# Designing a minibinder for a Vibrio DUF3800 domain-containing protein

Target sequence: MFLPIFSHACVIDRPNYRERYSEVYEDKWQLCRSAYQILVERALKFVRSMEGTKLIVHVEKTGRKEDKKIQDYHNVLRAQGMEFNASRSAIYSPVEGEEVARFVTKNVIFQSKESRLMQLADVVLYPVIKGGYDKEYPPYKLLAKNNLIIDAHVKDVRKMGVKYYCFAKP

Starting binder sequence: MSKIEEALKGLTKEDILEVVKDADPDDDVALIAKGYFSDDYYVMSAWIIPLKELIIVNPDGTQEVDEEAYNKYIKN

Modelled complex:
Amino acid sequence: MFLPIFSHACVIDRPNYRERYSEVYEDKWQLCRSAYQILVERALKFVRSMEGTKLIVHVEKTGRKEDKKIQDYHNVLRAQGMEFNASRSAIYSPVEGEEVARFVTKNVIFQSKESRLMQLADVVLYPVIKGGYDKEYPPYKLLAKNNLIIDAHVKDVRKMGVKYYCFAKP
Amino acid sequence: MSKIEEALKGLTKEDILEVVKDADPDDDVALIAKGYFSDDYYVMSAWIIPLKELIIVNPDGTQEVDEEAYNKYIKN
């Protein structure tokens, strides 16, 4: 059964991330950049899998400085792709920047916190996080069982599904 | 799950149209995302909306939510 709306995410374990990248870690915004770019690239892969050609990205508005960071991460992804992290995953099939630029629209649309769809993203947030730490967590299992997670809609969950980044101990 | 079901059932056609109103008729998928920092994790959480499955583009260029899809998957 195809659903017209489903959850996607990138979750990063912060202690493991800081330990893995201890020599180059500077601030929390490195996690945001990684999560954003992984999330968007995997959404692009989903667009390709349904033979589509265009992905439009909306992000919750948080503040001028924070929104500019998101737009900057978006711009880098469109220009360069994910090349800097591709070598650490043998199964990772990175999308080239030129292809990202063709599929993903130039500007991020920053949406109000009052948007019901933004509020809905908040509601599934914790169940999806918890599912990375405990796959038996009942709200997560219900999302998965009802095909409300992108994992049910892609051929290769490891490349295209929800990403739990740095969940393995270094 | 009841909170997720309540949120989905409360989603109106107007709520969907508000988010996708800036979409081009050529757009295939909308990604609707937000980020959250905790002490233990960072998450970018999102909804993916395959627009062709939920949005109808009328001959005059206006957009509306496909009533059959909305009732089947959202209001049910």
């Amino acid at each position: 059964m195809f659903l017209p709306i489903f959850s996607h995410a990138c979750v990063i374990d912060r202690p493991n991330y800081r330990e893995r990248y201890s020599e180059v870690y500077e601030d929390k915004w490195q996690l945001c950049r990684s999560a954003y770019q992984i999330l968007v690239e995997r959404a692009l892969k989903f667009v390709r899998s349904m033979e589509g050609t265009k992905l439009i990205v909306h992000v919750e508005k948080t503040g001028r400085k924070e929104d500019k960071k998101i737009q900057d991460y978006h711009n880098v992804l469109r220009a360069q792709g994910m090349e800097f992290n591709a070598s650490r995953s043998a199964i990772y099939s990175p999308v080239e920047g030129e292809e990202v630029a063709r599929f993903v629209t130039k500007n991020v649309i920053f949406q109000s916190k009052e948007s019901r769809l933004m509020q809905l993203a908040d509601v599934v947030l914790y169940p999806v996080i918890k599912g990375g730490y405990d796959k038996e967590y009942p709200p997560y299992k219900l999302l998965a069982k009802n095909n409300l997670i992108i994992d049910a809609h892609v051929k290769d969950v490891r490349k295209m599904g929800v990403k739990y980044y740095c969940f393995a101990k270094p | 799950m009841s909170k997720i079901e309540e949120a989905l059932k409360g989603l109106t056609k107007e709520d969907i149209l508000e988010v996708v109103k800036d979409a081009d008729p050529d757009d295939d998928v909308a990604l609707i995302a937000k980020g959250y920092f905790s002490d233990d994790y960072y998450v970018m959480s999102a909804w993916i909306i395959p627009l062709k499955e939920l949005i109808i583009v009328n001959p005059d260029g206006t957009q509306e939510v496909d009533e059959e899809a909305y009732n089947k998957y959202i209001k049910n």

Every structure and every effect on binding described here is a prediction model's estimate, presumably a sensible one, and none has been measured.

## The binder's two strands

Step 1 makes the replacements D22E, K34Y and Y42D in the starting design and is predicted to destabilize the complex. In the binder's first strand, K34 forms salt bridges with target E60 and D122, which a neutral tyrosine cannot keep. In the second strand, D42 gains a salt bridge to target R14 but gives up the tyrosine's packing against target C32 and A35. Either loss may outweigh the new contact between E22 in helix 2 and target I109. The starting design remains the template, the best design so far.

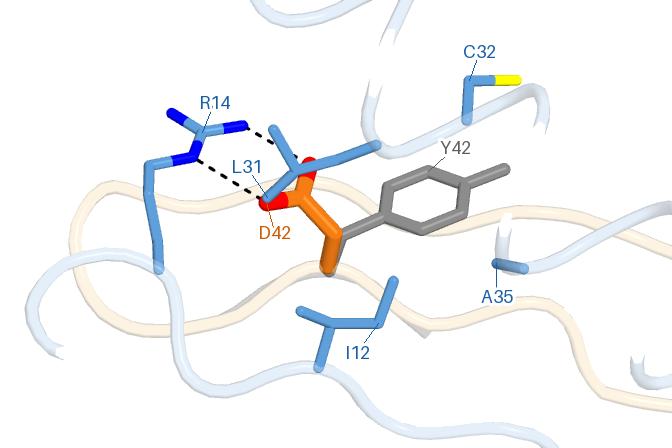
Binder replacement Y42D, with the old side chain in gray, the new one in orange and target I12, R14, L31, C32 and A35 in blue. In every panel, a dashed line is a polar contact in that particular model; some don't hold up in repeat predictions, and the text doesn't count them.

Step 2, with A30F, Y41F and L54M, is inferior by the score. F30 in strand 1 adds packing against target I56 and H58, while F41 and M54 keep their predecessors' partners, target I129 and P4. Elsewhere, binder P50 slips away from target P4 and F6, but the contacts offer no clear explanation. The template is unchanged.

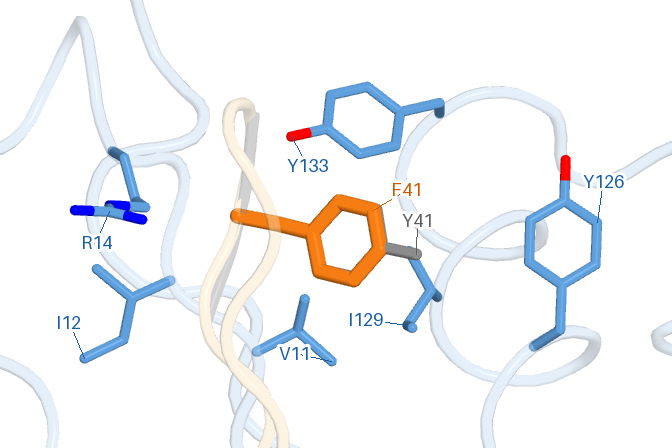
Binder Y41F beside target V11, R14, Y126, I129 and Y133.

Step 3 combines I32Y, I48L and P50V, and predicted affinity rises. Binder I32 lies against target H58 and M118; the tyrosine keeps both, reaches Q111 and L117, and hydrogen bonds to H58. At the end of strand 2, V50 has the backbone NH that proline lacks and forms a backbone hydrogen bond with target P4. Its side chain sits against target F46 and M50. L48 keeps most of the isoleucine's contacts. The wider aromatic surface and longer strand pairing are both plausible contributors, and all three replacements enter the template.

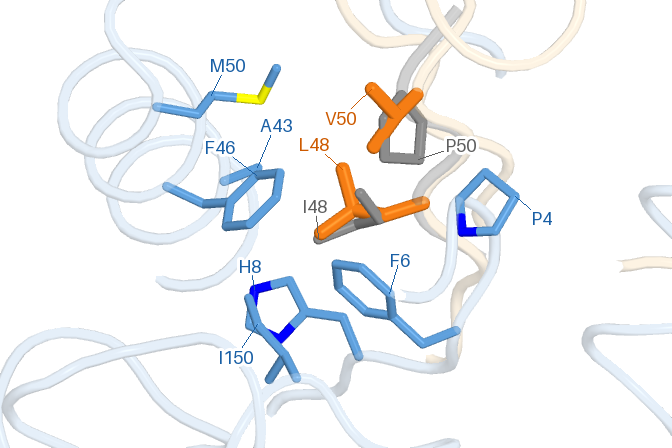
Binder I48L and P50V among target P4, F6, H8, F46, M50 and I150.

## Helix 2 and the charged contacts

In step 4, V19Y alone is disfavored by the calculation. The valine in binder helix 2 touches only target L117, whereas the tyrosine spreads across Q111, S115, R116 and L117 and adds hydrogen bonds. Binder Y32 meanwhile loses target Q111, so the two rings may compete for space. A richer set of contacts need not improve a design, and V19 stays.

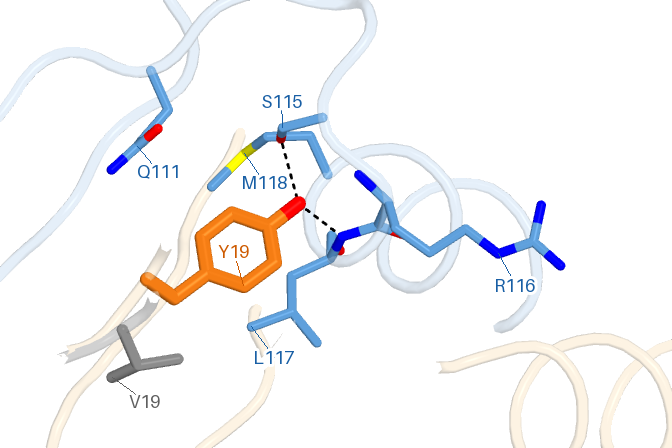
Binder V19Y next to target Q111, S115, R116, L117 and M118.

Step 5 introduces E5D, D15S and K34A, and predicted affinity falls. Serine cannot keep the salt bridge from binder D15 to target R116, and alanine removes those from binder K34 to target E60 and D122. Position 5, in helix 1, hardly meets the target before or after. The lost charge pairs are the likely cause, which fits step 1, although K34 is not changed alone in either. The template keeps its residues.

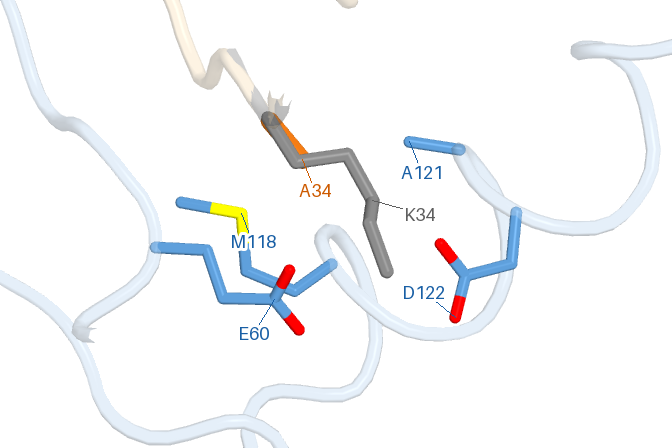
Binder K34A facing target E60, M118, A121 and D122.

## Strand 2 and the loop beyond it

Step 6, the single replacement M44F, is predicted to stabilize the complex. Binder M44 pairs its backbone with target C10 and lays its side chain against A35, Y36 and L39 of a target helix. Phenylalanine keeps all of this and also reaches C32 and I70. The broad, rigid ring appears to fill this hydrophobic pocket more completely than the flexible methionine. F44 joins the template.

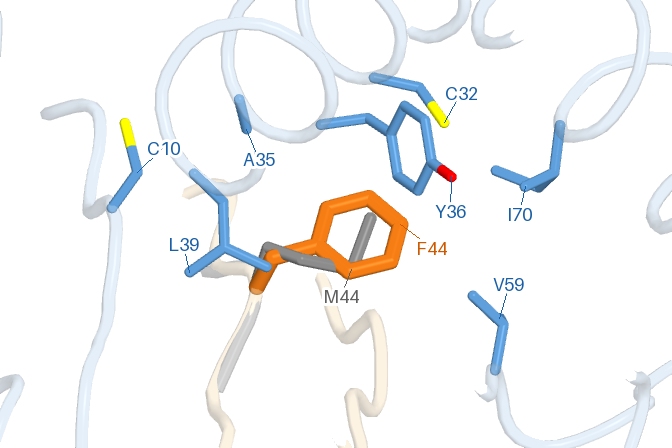
Binder M44F with target C10, C32, A35, Y36, L39 and I70.

E53L, in step 7, leaves predicted affinity about level. In the binder loop after strand 2, glutamate and leucine both rest on target F2 and P4. The site seems indifferent to whether a charged or a nonpolar side chain covers it, and the template retains E53.

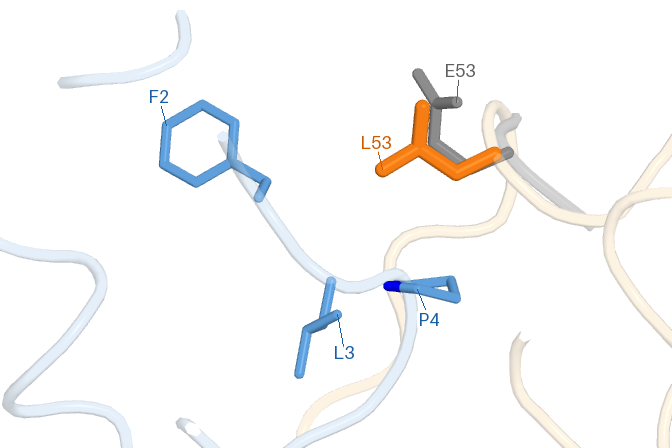
Binder E53L against target F2, L3 and P4.

Step 8 brings A33D, A46V and W47Y, and is far inferior by the score. Binder A33 pairs through its backbone with target H58 and E60. Aspartate loses those hydrogen bonds and puts a negative charge near the target's acidic E60 and D122. Y47, smaller than tryptophan, no longer reaches target V124 or L148 and loses the hydrogen bond to the L120 backbone. V46 merely adds packing against target H8. Repulsion, broken pairing and a less well filled pocket could all contribute, and none of these replacements is kept.

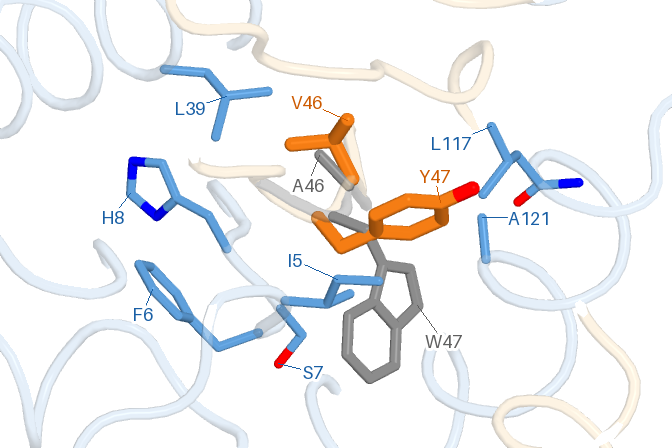
Binder W47Y and A46V with target I5, F6, S7, H8, L39 and A121.

With E5I, S45M and Y73T, step 9 is predicted to destabilize the complex. Binder S45 hydrogen bonds to the backbone of target A121; methionine trades that bond for wider packing that takes in target A9, V124 and V128. In helix 3, T73 keeps target P4 but loses L3, while I5 touches target L142 just as the glutamate does. The strand may need a small polar residue at 45, though the lost tyrosine could also matter. The template stands.

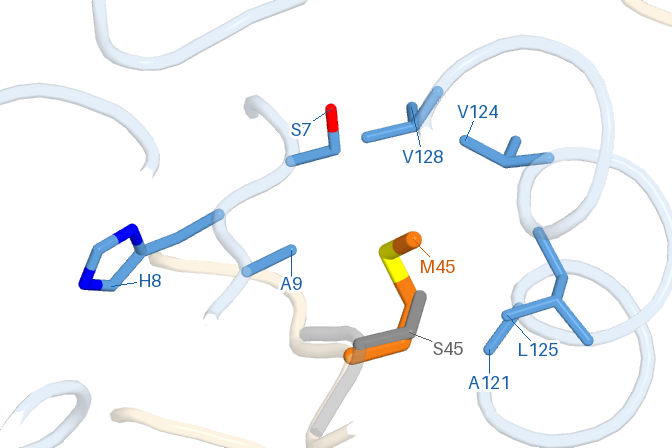
Binder S45M among target A9, A121, V124, L125 and V128.

## Strand 1 and the segments leading into it

Step 10 makes S2G, D15E and A33I, and predicted affinity falls sharply. Binder position 2 has little to do with the target in either form. E15 still touches target R116 but, despite its charge, loses the salt bridge. I33 keeps the backbone pairing and pushes into target Y36, L39 and V59, while binder L31 loses L39. Both large setbacks so far enlarge A33, which suggests there is little room here, although other replacements accompany each. The template is unchanged.

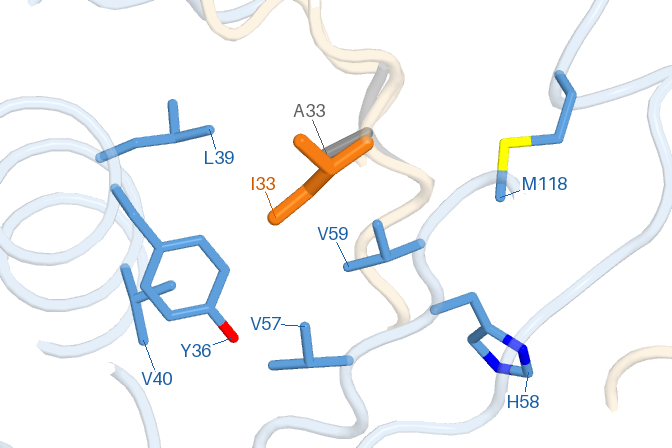
Binder A33I near target Y36, L39, H58 and V59.

The calculation is essentially indifferent to D28E in step 11. In the binder loop before strand 1, aspartate touches target I56, whereas glutamate lies against G52 and hydrogen bonds to the T53 backbone. One peripheral contact seems as good as the other, and D28 stays.

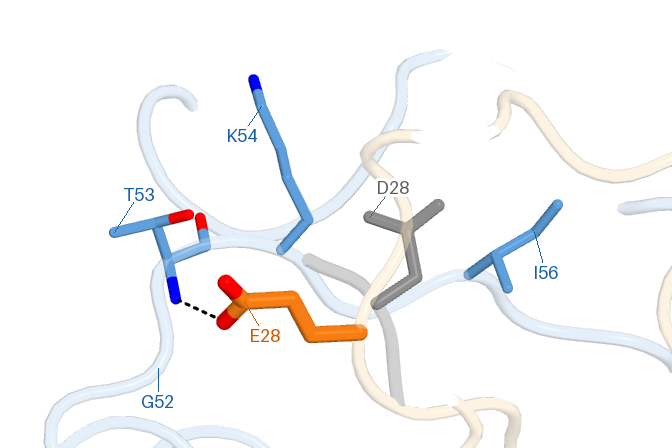
Binder D28E beside target G52, T53, K54 and I56.

Step 12, combining E5L, D22Y and E53L, is superior by the score. Binder D22 touches target I109, and the tyrosine extends over H58 as well. L5 and L53 keep the glutamates' partners, target L142 for one and F2 and P4 for the other. Since E53L alone makes no real difference in step 7, the ring at 22 or the more hydrophobic contact at 5 probably matters more. All three pass into the template.

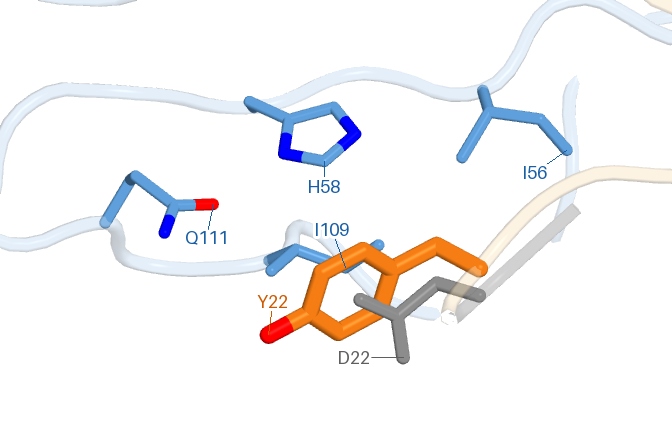
Binder D22Y over target I56, H58, I109 and Q111.

## Position 32 and the nearby helices

Step 13 applies G10Q, Y22V and Y32V and is disfavored by the calculation. Binder Q10 keeps the glycine's backbone hydrogen bond to target R116. V22 is too short for target H58 and I109, and V32 keeps H58 and M118 but loses Q111 and L117. The result supports the value of the tyrosines as a pair without separating them, and the template keeps both.

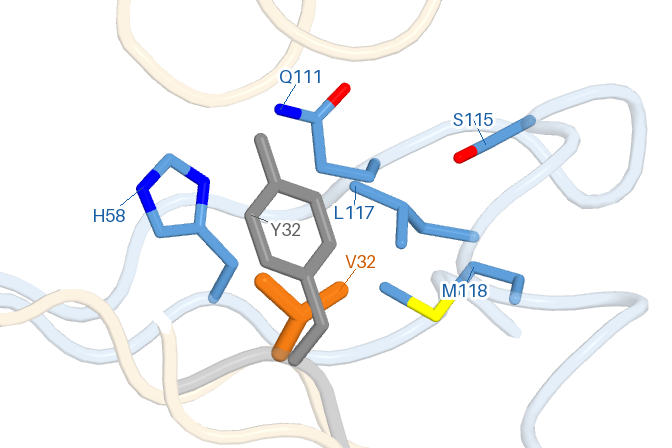
Binder Y32V with target H58, Q111, S115, L117 and M118.

Predicted affinity also falls in step 14, with I4L, Y32W and Y41E. Binder L4 meets the same hydrophobic target patch as isoleucine, from V123 to L143, and W32 has the same partners as tyrosine. E41 gains a hydrogen bond to target Y133 but sits near the like charge of target D13. That repulsion is a possible cause, as is a subtler misfit at 4 or 32. The template does not change.

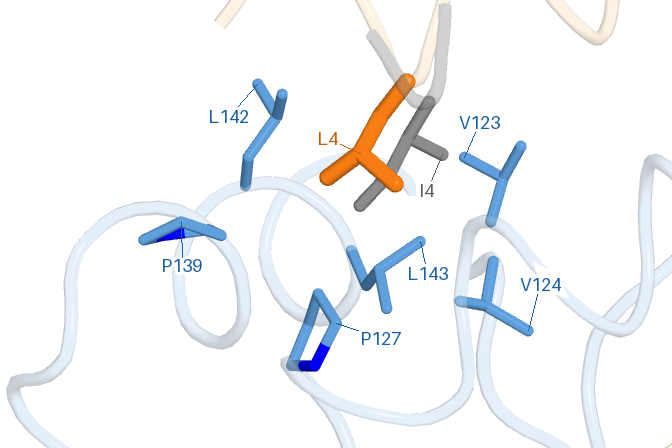
Binder I4L against target V123, V124, P127, P139 and L143.

Step 15, V19T, is about even by the score. Both small side chains only graze target L117, so this position seems to tolerate a polar group better than the bulk of step 4. Binder E18 loses its hydrogen bonds to target Q111 and S115, as it does in steps 13 and 14, so that loss alone is unlikely to explain those results. V19 is retained.

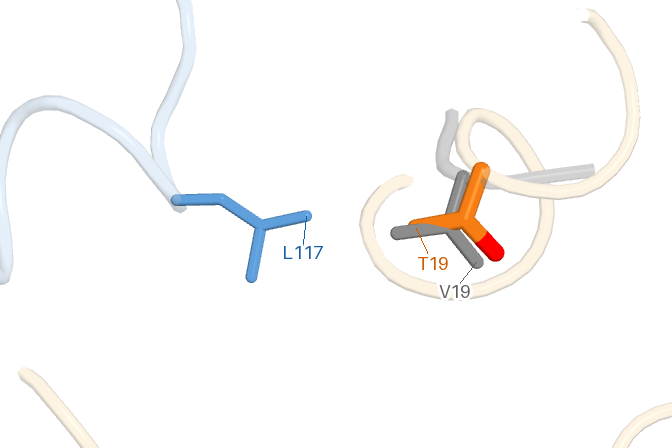
Binder V19T next to target L117.

## The whole interface

The best design is the template from step 12, carrying E5L, D22Y, Y32, F44, L48, V50 and L53 in place of the starting residues. It is far superior to the start by the score, and its interface is predicted with confidence.

Final binder sequence: MSKILEALKGLTKEDILEVVKYADPDDDVALYAKGYFSDDYYVFSAWLIVLKLLIIVNPDGTQEVDEEAYNKYIKN

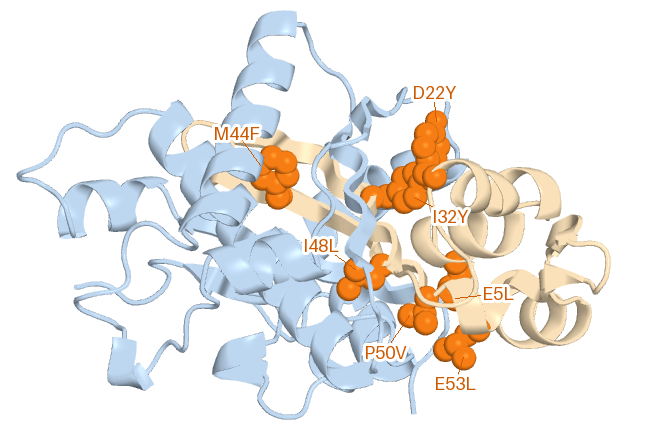
The final complex, with the target in pale blue, the binder in pale orange and the side chains that differ from the start as orange spheres.

The predictions favor a binder whose strands pair with the target's backbone: positions 29 to 33 along target K54 to E60, and positions 40 to 50 along target R14 back to P4. The best-isolated gain is phenylalanine at 44, in the pocket of target C32, A35, Y36, L39 and I70. Evidence from combined replacements supports tyrosines at 22 and 32 around target H58, Y42 against target L31 and C32, W47 between target I5 and V124, and valine rather than proline at 50. Binder I4 covers the hydrophobic patch around target V123 and L143, while K34 complements target E60 and D122, and D15 pairs with target R116.

The calculations lean toward small residues at binder positions 19, 33 and 45, and against acidic ones at 33 or 41, where the target already presents negative charge. Loop positions 28 and 53 tolerate the alternatives tried. Above all, the predictions suggest avoiding extra bulk that crowds a neighbor or costs an existing hydrogen bond or salt bridge.